# Sequential substitutions in a 64-residue minibinder against AP complex subunit sigma

The target is AP complex subunit sigma from Pezizales.

Target sequence: MINAVLVFNNNGQPRLTKFYSQIDVSLQQKLLNQIFTLVASRPPTACNFLPLPPLLAGAASTAFSTDNPTRVIYRHYATLYFIIISDDLESELGLLDLIQVFVEALDRLFENVCELDLIFNFETLHQVLAEMVQGGCVVETDIGKVVSAVRDAKGVVRRPVGGGIHKVTGRSRGSSAGLSGDGGGAVWTGR

Starting minibinder: SLYFFSENEKRLLRAMNEPFRMYDAGDDRYEEYLEDLAKQYSPEEAEFMRELMRLRREYRRIKR

This is the structural model for those sequences.
């Protein structure tokens, strides 16, 4: 079971916080701060999944109402951390792949997706996640289906430019940005 | 630093819909409209709304 999906910027500011159980707000804040500190302290070469440390494991067991071991699965994309908190019944490699699908779906919806896209389109961000994960269970992993379902729900009239442009917001103003923002950060512009 | 964790922050972001539309449409009166709108909010909330406008201007520059 997936217990939470979290997105933070490099400063530890949340951009998405989804908990799949009812958790006291003060406990949510404590977990958010501790999980970000844990993940952000890791070197770039560290494994992208780990068990929760003993100090956090008790708080997570209480918060998620589970005796099952809790895992942290994450990917760092330039300016954003994508984090999944799950029990040990989920495949860690499968959840790493799920993060990749989530990010690629966002990139199709927002041309050269960046942090400001998530800020100004937070409802769309939650809709993308809702198409992929329901009640802590993975229900869709096909990027095309996720993107199509989100676009249909919004009723956005879409005009392809260059045969693959993802559009959710006001690109009708004309001139497109450069083809790729930064050659190193393929999915994110690093802004 | 902006994030969408509280219902008040979501409410403030939605209140910014009209200043954002004015800016996006090139209506130079968006600043005056925003300052009049911000008078209905606390000083802290008004400061947050001004920061949202600054970020919107950067966002439109990036996504041009």
């Amino acid at each position: 079971m997936i217990n939470a999906v979290l997105v933070f910027n490099n400063n530890g500011q949340p951009r998405l916080t989804k908990f799949y159980s009812q958790i006291d707000v003060s406990l949510q804040q404590k977990l958010l701060n501790q999980i970000f500190t844990l993940v952000a302290s890791r070197p770039p070469t560290a494994c992208n999944f780990l068990p929760l440390p003993p100090l956090l494991a008790g708080a997570a067991s209480t918060a998620f109402s589970t005796d099952n071991p809790t895992r942290v699965i994450y990917r760092h994309y330039a300016t954003l951390y994508f984090i999944i908190i799950s029990d040990d019944l989920e495949s860690e490699l499968g959840l790493l792949d799920l993060i990749q699908v989530f990010v690629e779906a966002l990139d199709r919806l927002f041309e050269n997706v960046c942090e400001l896209d998530l800020i100004f389109n937070f409802e769309t961000l939650h809709q993308v996640l809702a198409e992929m994960v329901q009640g802590g269970c993975v229900v869709e992993t096909d990027i095309g289906k996720v993107v199509s379902a989100v676009r249909d729900a919004k009723g956005v009239v879409r005009r392809p430019v260059g045969g693959g442009i993802h559009k959710v917001t006001g690109r009708s103003r004309g001139s497109s940005a450069g083809l790729s923002g930064d050659g190193g950060g393929a999915v994110w512009t690093g802004r | 630093s902006l994030y969408f964790f509280s219902e008040n922050e979501k409410r403030l972001l939605r209140a910014m819909n009209e200043p954002f539309r004015m800016y996006d449409a090139g209506d130079d009166r968006y600043e005056e409209y925003l300052e009049d709108l911000a008078k209905q909010y606390s000083p802290e909330e008004a400061e947050f709304m001004r920061e949202l406008m600054r970020l919107r201007r950067e966002y439109r520059r990036i996504k041009r």

All structures and all effects on binding described here are computed, and none has been measured by experiment.

## Trial 1: L2K + Y59W + K63R

The reference is the starting design. Its Leu2, in the N-terminal loop, lies only lightly against the target's Gln13 and Pro14. The other two residues are in helix 3. Tyr59 packs against target Leu116, Asp117 and Phe120 and hydrogen-bonds to Asp117 and Asn121. Lys63 hydrogen-bonds to the backbone of Glu111 and Asn112 and forms a salt bridge with Asp117.

Binding to the target under L2K + Y59W + K63R is predicted to be impaired. The model settles on no reliable placement for the variant, so its new contacts cannot be read. One possible factor is that Trp59 lacks the hydroxyl of Tyr, but the three substitutions are not separated. The starting design remains the reference.

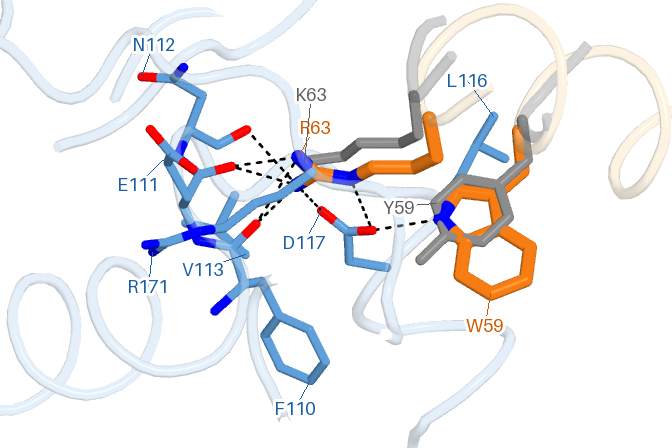
Close-up of Y59W + K63R, with the old side chains gray, the new ones orange and the target's Glu111, Leu116 and Asp117 among the residues in blue. Throughout, dashed lines are the polar contacts of just the one model drawn; some don't hold up in repeat predictions, and the text doesn't count them.

## Trial 2: S1R + F5Y + F20V

In the reference, Ser1 has no lasting contact with the target, and Phe5, also in the N-terminal loop, only grazes target Thr17. Phe20, in helix 1, packs against target Phe120.

The S1R + F5Y + F20V variant is set against the reference, and its predicted binding to the target is found to be inferior. Again the placement is too uncertain for contacts to be assigned. Val20 is smaller than Phe and offers less nonpolar surface to Phe120, which may contribute. The reference is unchanged.

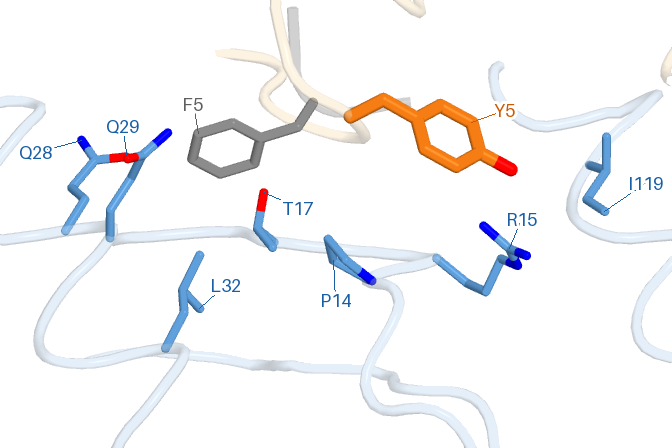
Close-up of F5Y near the target's Pro14, Arg15, Thr17 and Gln28.

## Trial 3: F4V + R60W

Phe4, in the N-terminal loop of the reference, packs against target Ile119. Arg60, in helix 3, makes no lasting contact with the target.

The F4V + R60W variant is predicted to lose affinity for the target. No dependable placement emerges, so the fate of either side chain is unknown. Val4 has less nonpolar surface than Phe and no aromatic ring, a plausible but unproven reason. The starting design is still the reference.

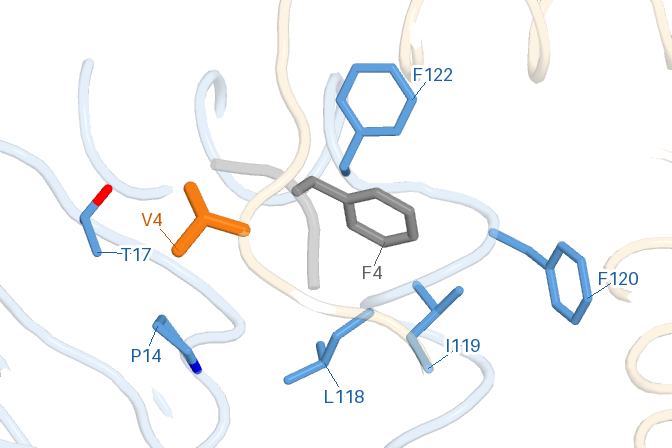
Close-up of F4V near the target's Leu118, Ile119, Phe120 and Phe122.

## Trial 4: S6D + E9M + R56Y

Ser6 and Glu9, both in helix 1, make no lasting contact with the target in the reference. Arg56, in helix 3, packs against target Phe120.

In simulations of the complex with the target, the S6D + E9M + R56Y variant is predicted to bind far more favorably than the reference. Asp6 now hydrogen-bonds to the backbone of target Thr17 and to the side chains of Thr17 and His126, and it packs against Thr17, Phe122 and His126. Met9 packs against Phe122, while Tyr56 keeps the contact with Phe120. The binder also shifts on the target, and Leu13 gives up its contact with Phe122. The new contacts of Asp6 and Met9 probably account for much of the gain, though their shares cannot be separated. All three substitutions are carried forward into a new reference.

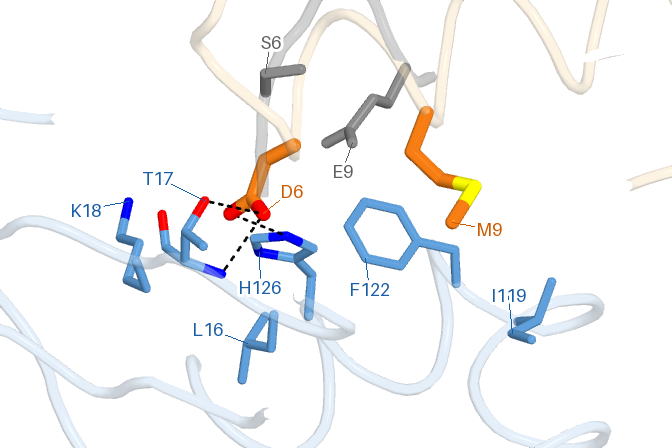
Close-up of S6D + E9M, with the old binder laid onto the new pose, near the target's Thr17, Phe122 and His126.

## Trial 5: F4Y + D6S + R61H

In the new reference, Phe4 packs against target Val25 and Gln28, and Asp6 holds Thr17, Phe122 and His126 as described above. Arg61, in helix 3, has no lasting contact.

Binding to the target under F4Y + D6S + R61H is predicted to be severely impaired. The binder shifts, Tyr4 has no lasting contact, and Ser6 merely brushes Thr17. His61 is as uninvolved as Arg61 was. Ser is shorter than Asp and carries no charge, which may be why it fails to keep the polar contacts, but the loss at Phe4 could matter as well. The reference stays as it was.

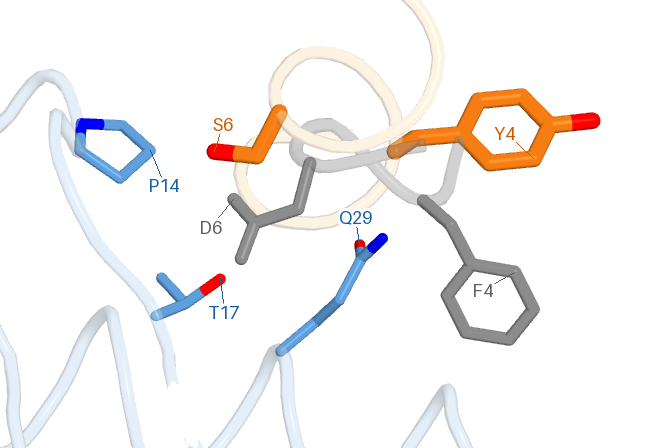
Close-up of F4Y + D6S, with the old binder laid onto the new pose, near the target's Pro14, Thr17 and Gln29.

## Trial 6: F4M + R64F

Phe4 again starts from its packing on target Val25 and Gln28. Arg64, at the C-terminal end, lies lightly against target Lys167 and Val168.

The F4M + R64F variant is set against the reference, and its predicted binding to the target is found to be far inferior. The model gives no trustworthy placement, so neither new side chain can be assigned contacts. Met4 is nonpolar but lacks the aromatic ring of Phe, which may count against it; Phe64 may be equally to blame. The reference is retained.

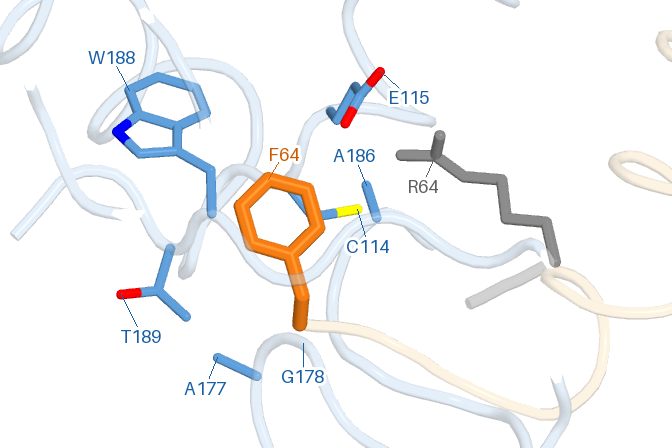
Close-up of R64F, with the variant laid onto the earlier design's pose, near the target's Cys114, Glu115 and Trp188.

## Trial 7: L52W + R64E

Leu52, in helix 3, makes slight contact with target Ile119 and Phe120. Arg64 is in the same light contact with Lys167 and Val168 as before.

The L52W + R64E variant is predicted to lose a great deal of affinity for the target. Trp52 touches the same two residues just as lightly, and Glu64 now lies near target Gly170 and Arg171. The larger changes are elsewhere: as the binder shifts, Leu13 regains packing on Phe122, but Phe5 leaves Thr17, and Asp6 loses both its hydrogen bond to the Thr17 backbone and its packing on Phe122. These distant losses are the likeliest explanation, although which substitution provokes them is unclear. The reference does not change.

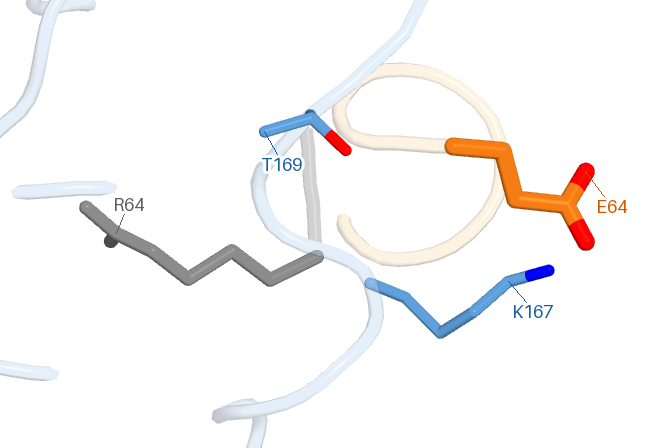
Close-up of R64E, with the old binder laid onto the new pose, near the target's Lys167 and Thr169.

## Trial 8: F5P + K10M

Phe5 in the reference packs against target Pro14, Arg15, Leu16, Thr17 and Phe122. Lys10, in helix 1, packs against Phe122.

In simulations of the complex with the target, the F5P + K10M variant is predicted to bind more favorably than the reference. Pro5 has a smaller contact, with Val25 alone, while Met10 packs on both Phe122 and Glu123. The pose shifts, and the nearby Tyr3 gains packing on Thr17 and hydrogen bonds to Thr17 and Gln28. Those gains at Tyr3 may outweigh what is lost with Phe5. Both substitutions are carried forward, joining S6D, E9M and R56Y in the reference.

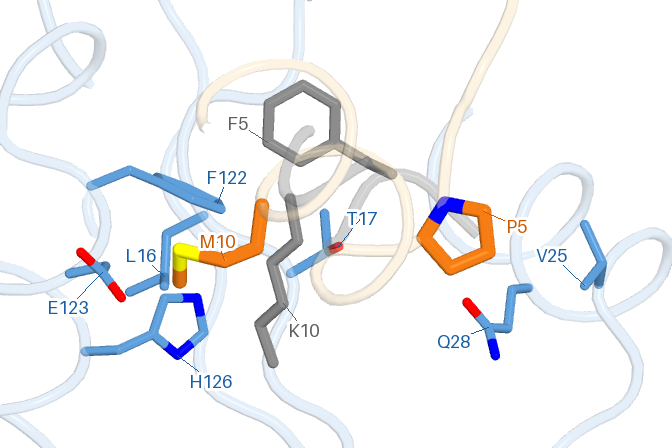
Close-up of F5P + K10M near the target's Thr17, Val25, Phe122 and Glu123.

## Trial 9: Y3F + R14K

Tyr3 now packs against target Pro14, Thr17, Val25, Gln28, Gln29 and Leu32 and hydrogen-bonds to Thr17 and Gln28. Arg14, in helix 1, forms a salt bridge with target Glu123.

Binding to the target under Y3F + R14K is predicted to be preserved. Phe3 keeps all the packing except that on Pro14 but, without a hydroxyl, makes no hydrogen bonds. Lys14 lies only lightly against Glu123. The shared aromatic packing at position 3 may be what sustains the prediction. The variant is not adopted, and the reference stands.

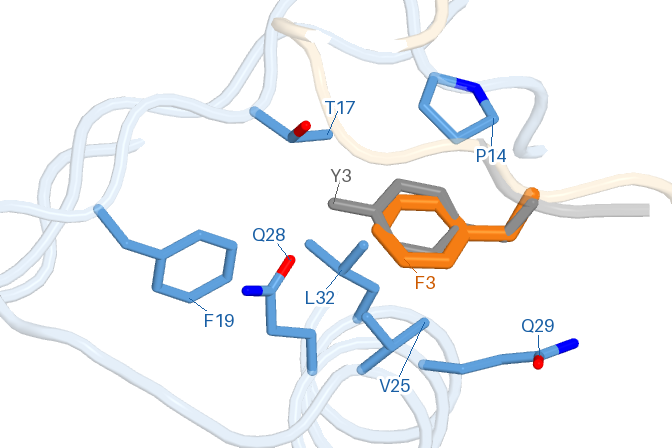
Close-up of Y3F near the target's Thr17, Val25, Gln28 and Leu32.

## Trial 10: M10L + R29G + R64Q

Met10 packs against target Phe122 and Glu123. Arg29, in helix 2, has no lasting contact, and Arg64 lies lightly against Gly174.

The M10L + R29G + R64Q variant is set against the reference, and its predicted binding to the target is found to be indistinguishable. Despite a shift in pose, Leu10 packs on the same two residues. Gly29 and Gln64 make no lasting contact. Leu and Met are both nonpolar and of similar size, which fits the unchanged contacts. The reference keeps Met10, Arg29 and Arg64.

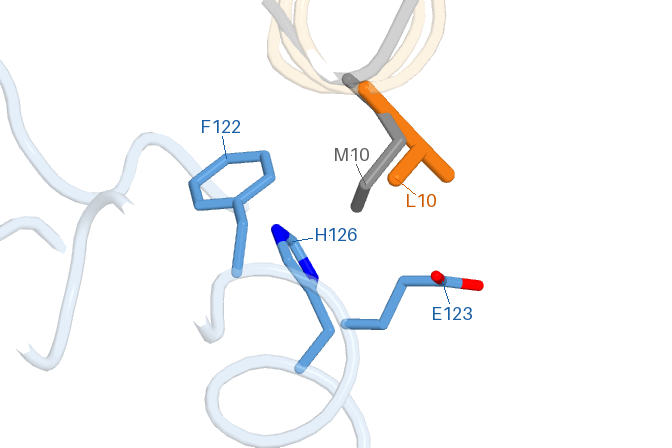
Close-up of M10L near the target's Phe122, Glu123 and His126.

## Trial 11: P5A + M10Q + L13S

Pro5 packs against target Val25, Met10 against Phe122 and Glu123, and Leu13, in helix 1, against Phe120 and Phe122.

The P5A + M10Q + L13S variant is predicted to lose much of its affinity for the target. Ala5 only skims Gln28, Gln10 keeps Phe122 but not Glu123, and Ser13 has no lasting contact. The pose shifts, and Tyr3 no longer packs on Val25 or Gln28. Ser is small and polar, a poor substitute for Leu beside two Phe residues, but the three substitutions share the result. The reference is unchanged.

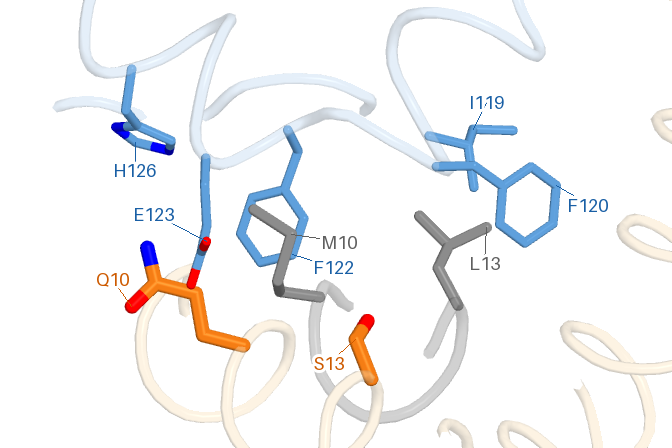
Close-up of M10Q + L13S near the target's Phe120, Phe122 and Glu123.

## Trial 12: L52K + Y56S + R60G

All three residues are in helix 3. Leu52 lightly touches target Ile119 and Phe120, Tyr56 packs against Phe120, and Arg60 has no lasting contact.

In simulations of the complex with the target, the L52K + Y56S + R60G variant is predicted to bind far less favorably than the reference. Its placement is too uncertain to yield contacts. Ser56 has little surface to offer Phe120, which may be part of the cause. The reference remains in place.

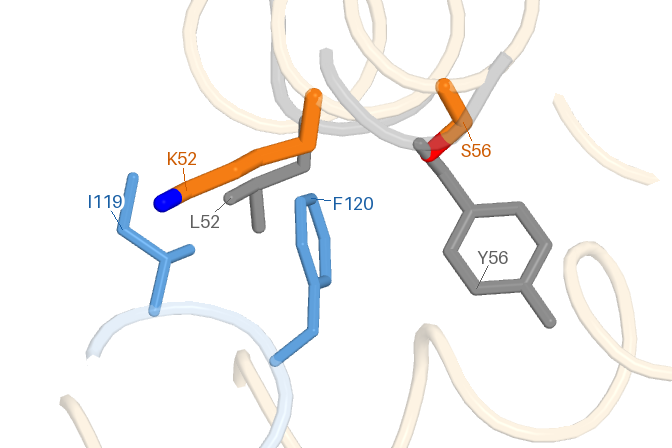
Close-up of L52K + Y56S, with the variant laid onto the earlier design's pose, near the target's Ile119 and Phe120.

## Trial 13: L55E + Y59L

Leu55, in helix 3, packs against target Leu116 and Phe120. Tyr59 packs against Leu116, Asp117 and Phe120 and hydrogen-bonds to Asp117 and Asn121.

Binding to the target under L55E + Y59L is predicted to be severely impaired. In a shifted pose, Glu55 keeps Phe120 but loses Leu116, while Leu59 keeps only Leu116. The Leu side chain cannot form hydrogen bonds, which explains the loss of that part of Tyr59's role, though not how much it costs. The reference is kept.

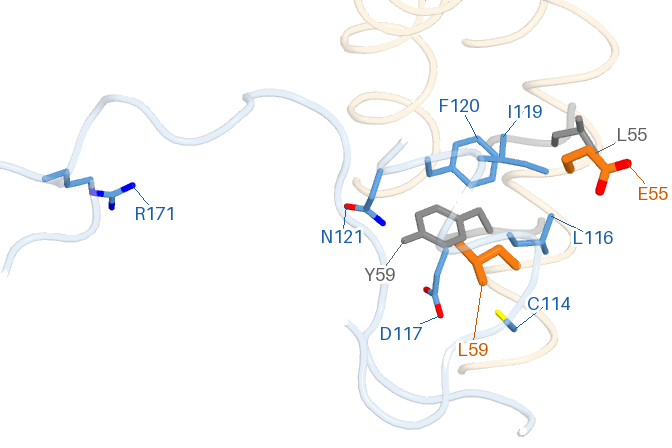
Close-up of L55E + Y59L near the target's Leu116, Asp117, Phe120 and Asn121.

## Trial 14: P5G + M9P

Pro5 packs against target Val25, and Met9, in helix 1, against Phe122.

The P5G + M9P variant is set against the reference, and its predicted binding to the target is found to be far inferior. Neither Gly5 nor Pro9 has a lasting contact. The pose shifts, and Tyr3 loses its packing on Thr17 and Val25 and its hydrogen bond to Thr17. Pro tends to disrupt helices, so Pro9 may disturb more than its own contact. The reference is again retained.

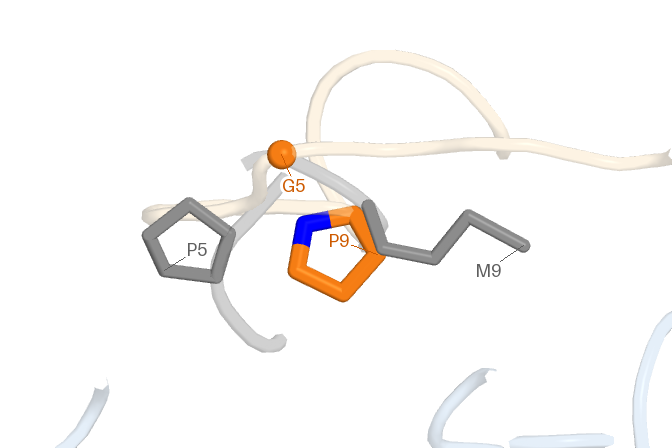
Close-up of P5G + M9P, with the old binder laid onto the new pose and no target residue close enough to be drawn.

## Trial 15: L55R + Y56H

Leu55 packs against target Leu116 and Phe120, and its neighbor Tyr56 against Phe120.

The L55R + Y56H variant is predicted to lose a large part of its affinity for the target. No reliable placement is found. Arg55 puts a positive charge where a nonpolar side chain had packed, a likely but unisolated handicap. The reference is not replaced.

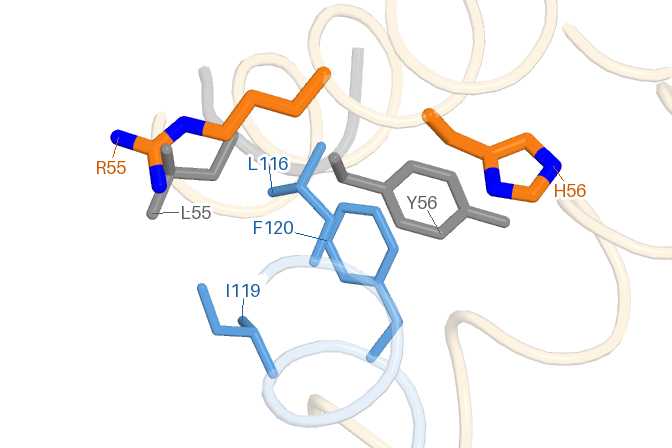
Close-up of L55R + Y56H near the target's Leu116, Ile119 and Phe120.

## The final design

The overall best is the reference set in trial 8: the starting design with F5P, S6D, E9M, K10M and R56Y, predicted to bind far better than the start.

Final minibinder: SLYFPDENMMRLLRAMNEPFRMYDAGDDRYEEYLEDLAKQYSPEEAEFMRELMRLYREYRRIKR

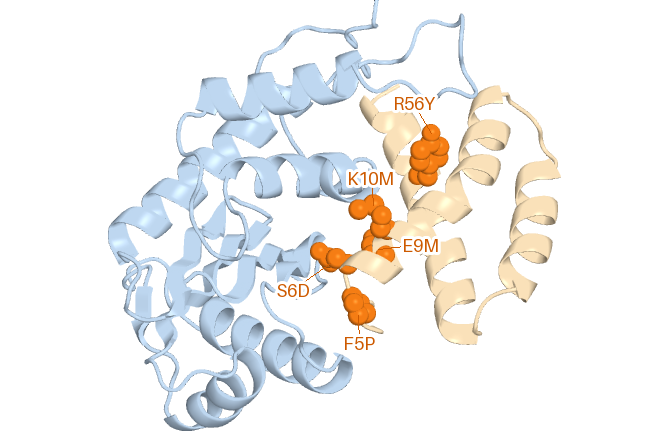
The whole final complex, with the target pale blue, the binder pale orange and the side chains that differ from the start shown as orange spheres.

## What this target wants from a binder

The predictions favor nonpolar side chains in helix 1 facing target Phe120 and Phe122: Met at 9, Met or Leu at 10, Leu at 13 and Phe at 20. Pro9 and Ser13 lose these contacts, each in a combination predicted to bind far worse.

Near target Thr17 and His126, Asp6 supplies hydrogen bonds that Ser6 does not keep. In the adjoining loop, an aromatic residue suits position 3, where Tyr and Phe are predicted to perform alike. Pro5 accompanies a gain, whereas Ala5 and Gly5 appear only in losing combinations. Every replacement of Phe4 also coincides with a loss, but never alone.

In helix 3, the predictions favor Leu55 against Leu116 and Phe120, Tyr56 against Phe120, and Tyr59 for both packing and hydrogen bonds to Asp117 and Asn121. Lys63 adds a salt bridge with Asp117. Charged residues at 55 are best avoided, as is Ser or His at 56, although partner substitutions cloud each case. At the edges, Lys14 and Gln64 appear tolerable, while Phe64 and Glu64 occur only in variants predicted to be much weaker.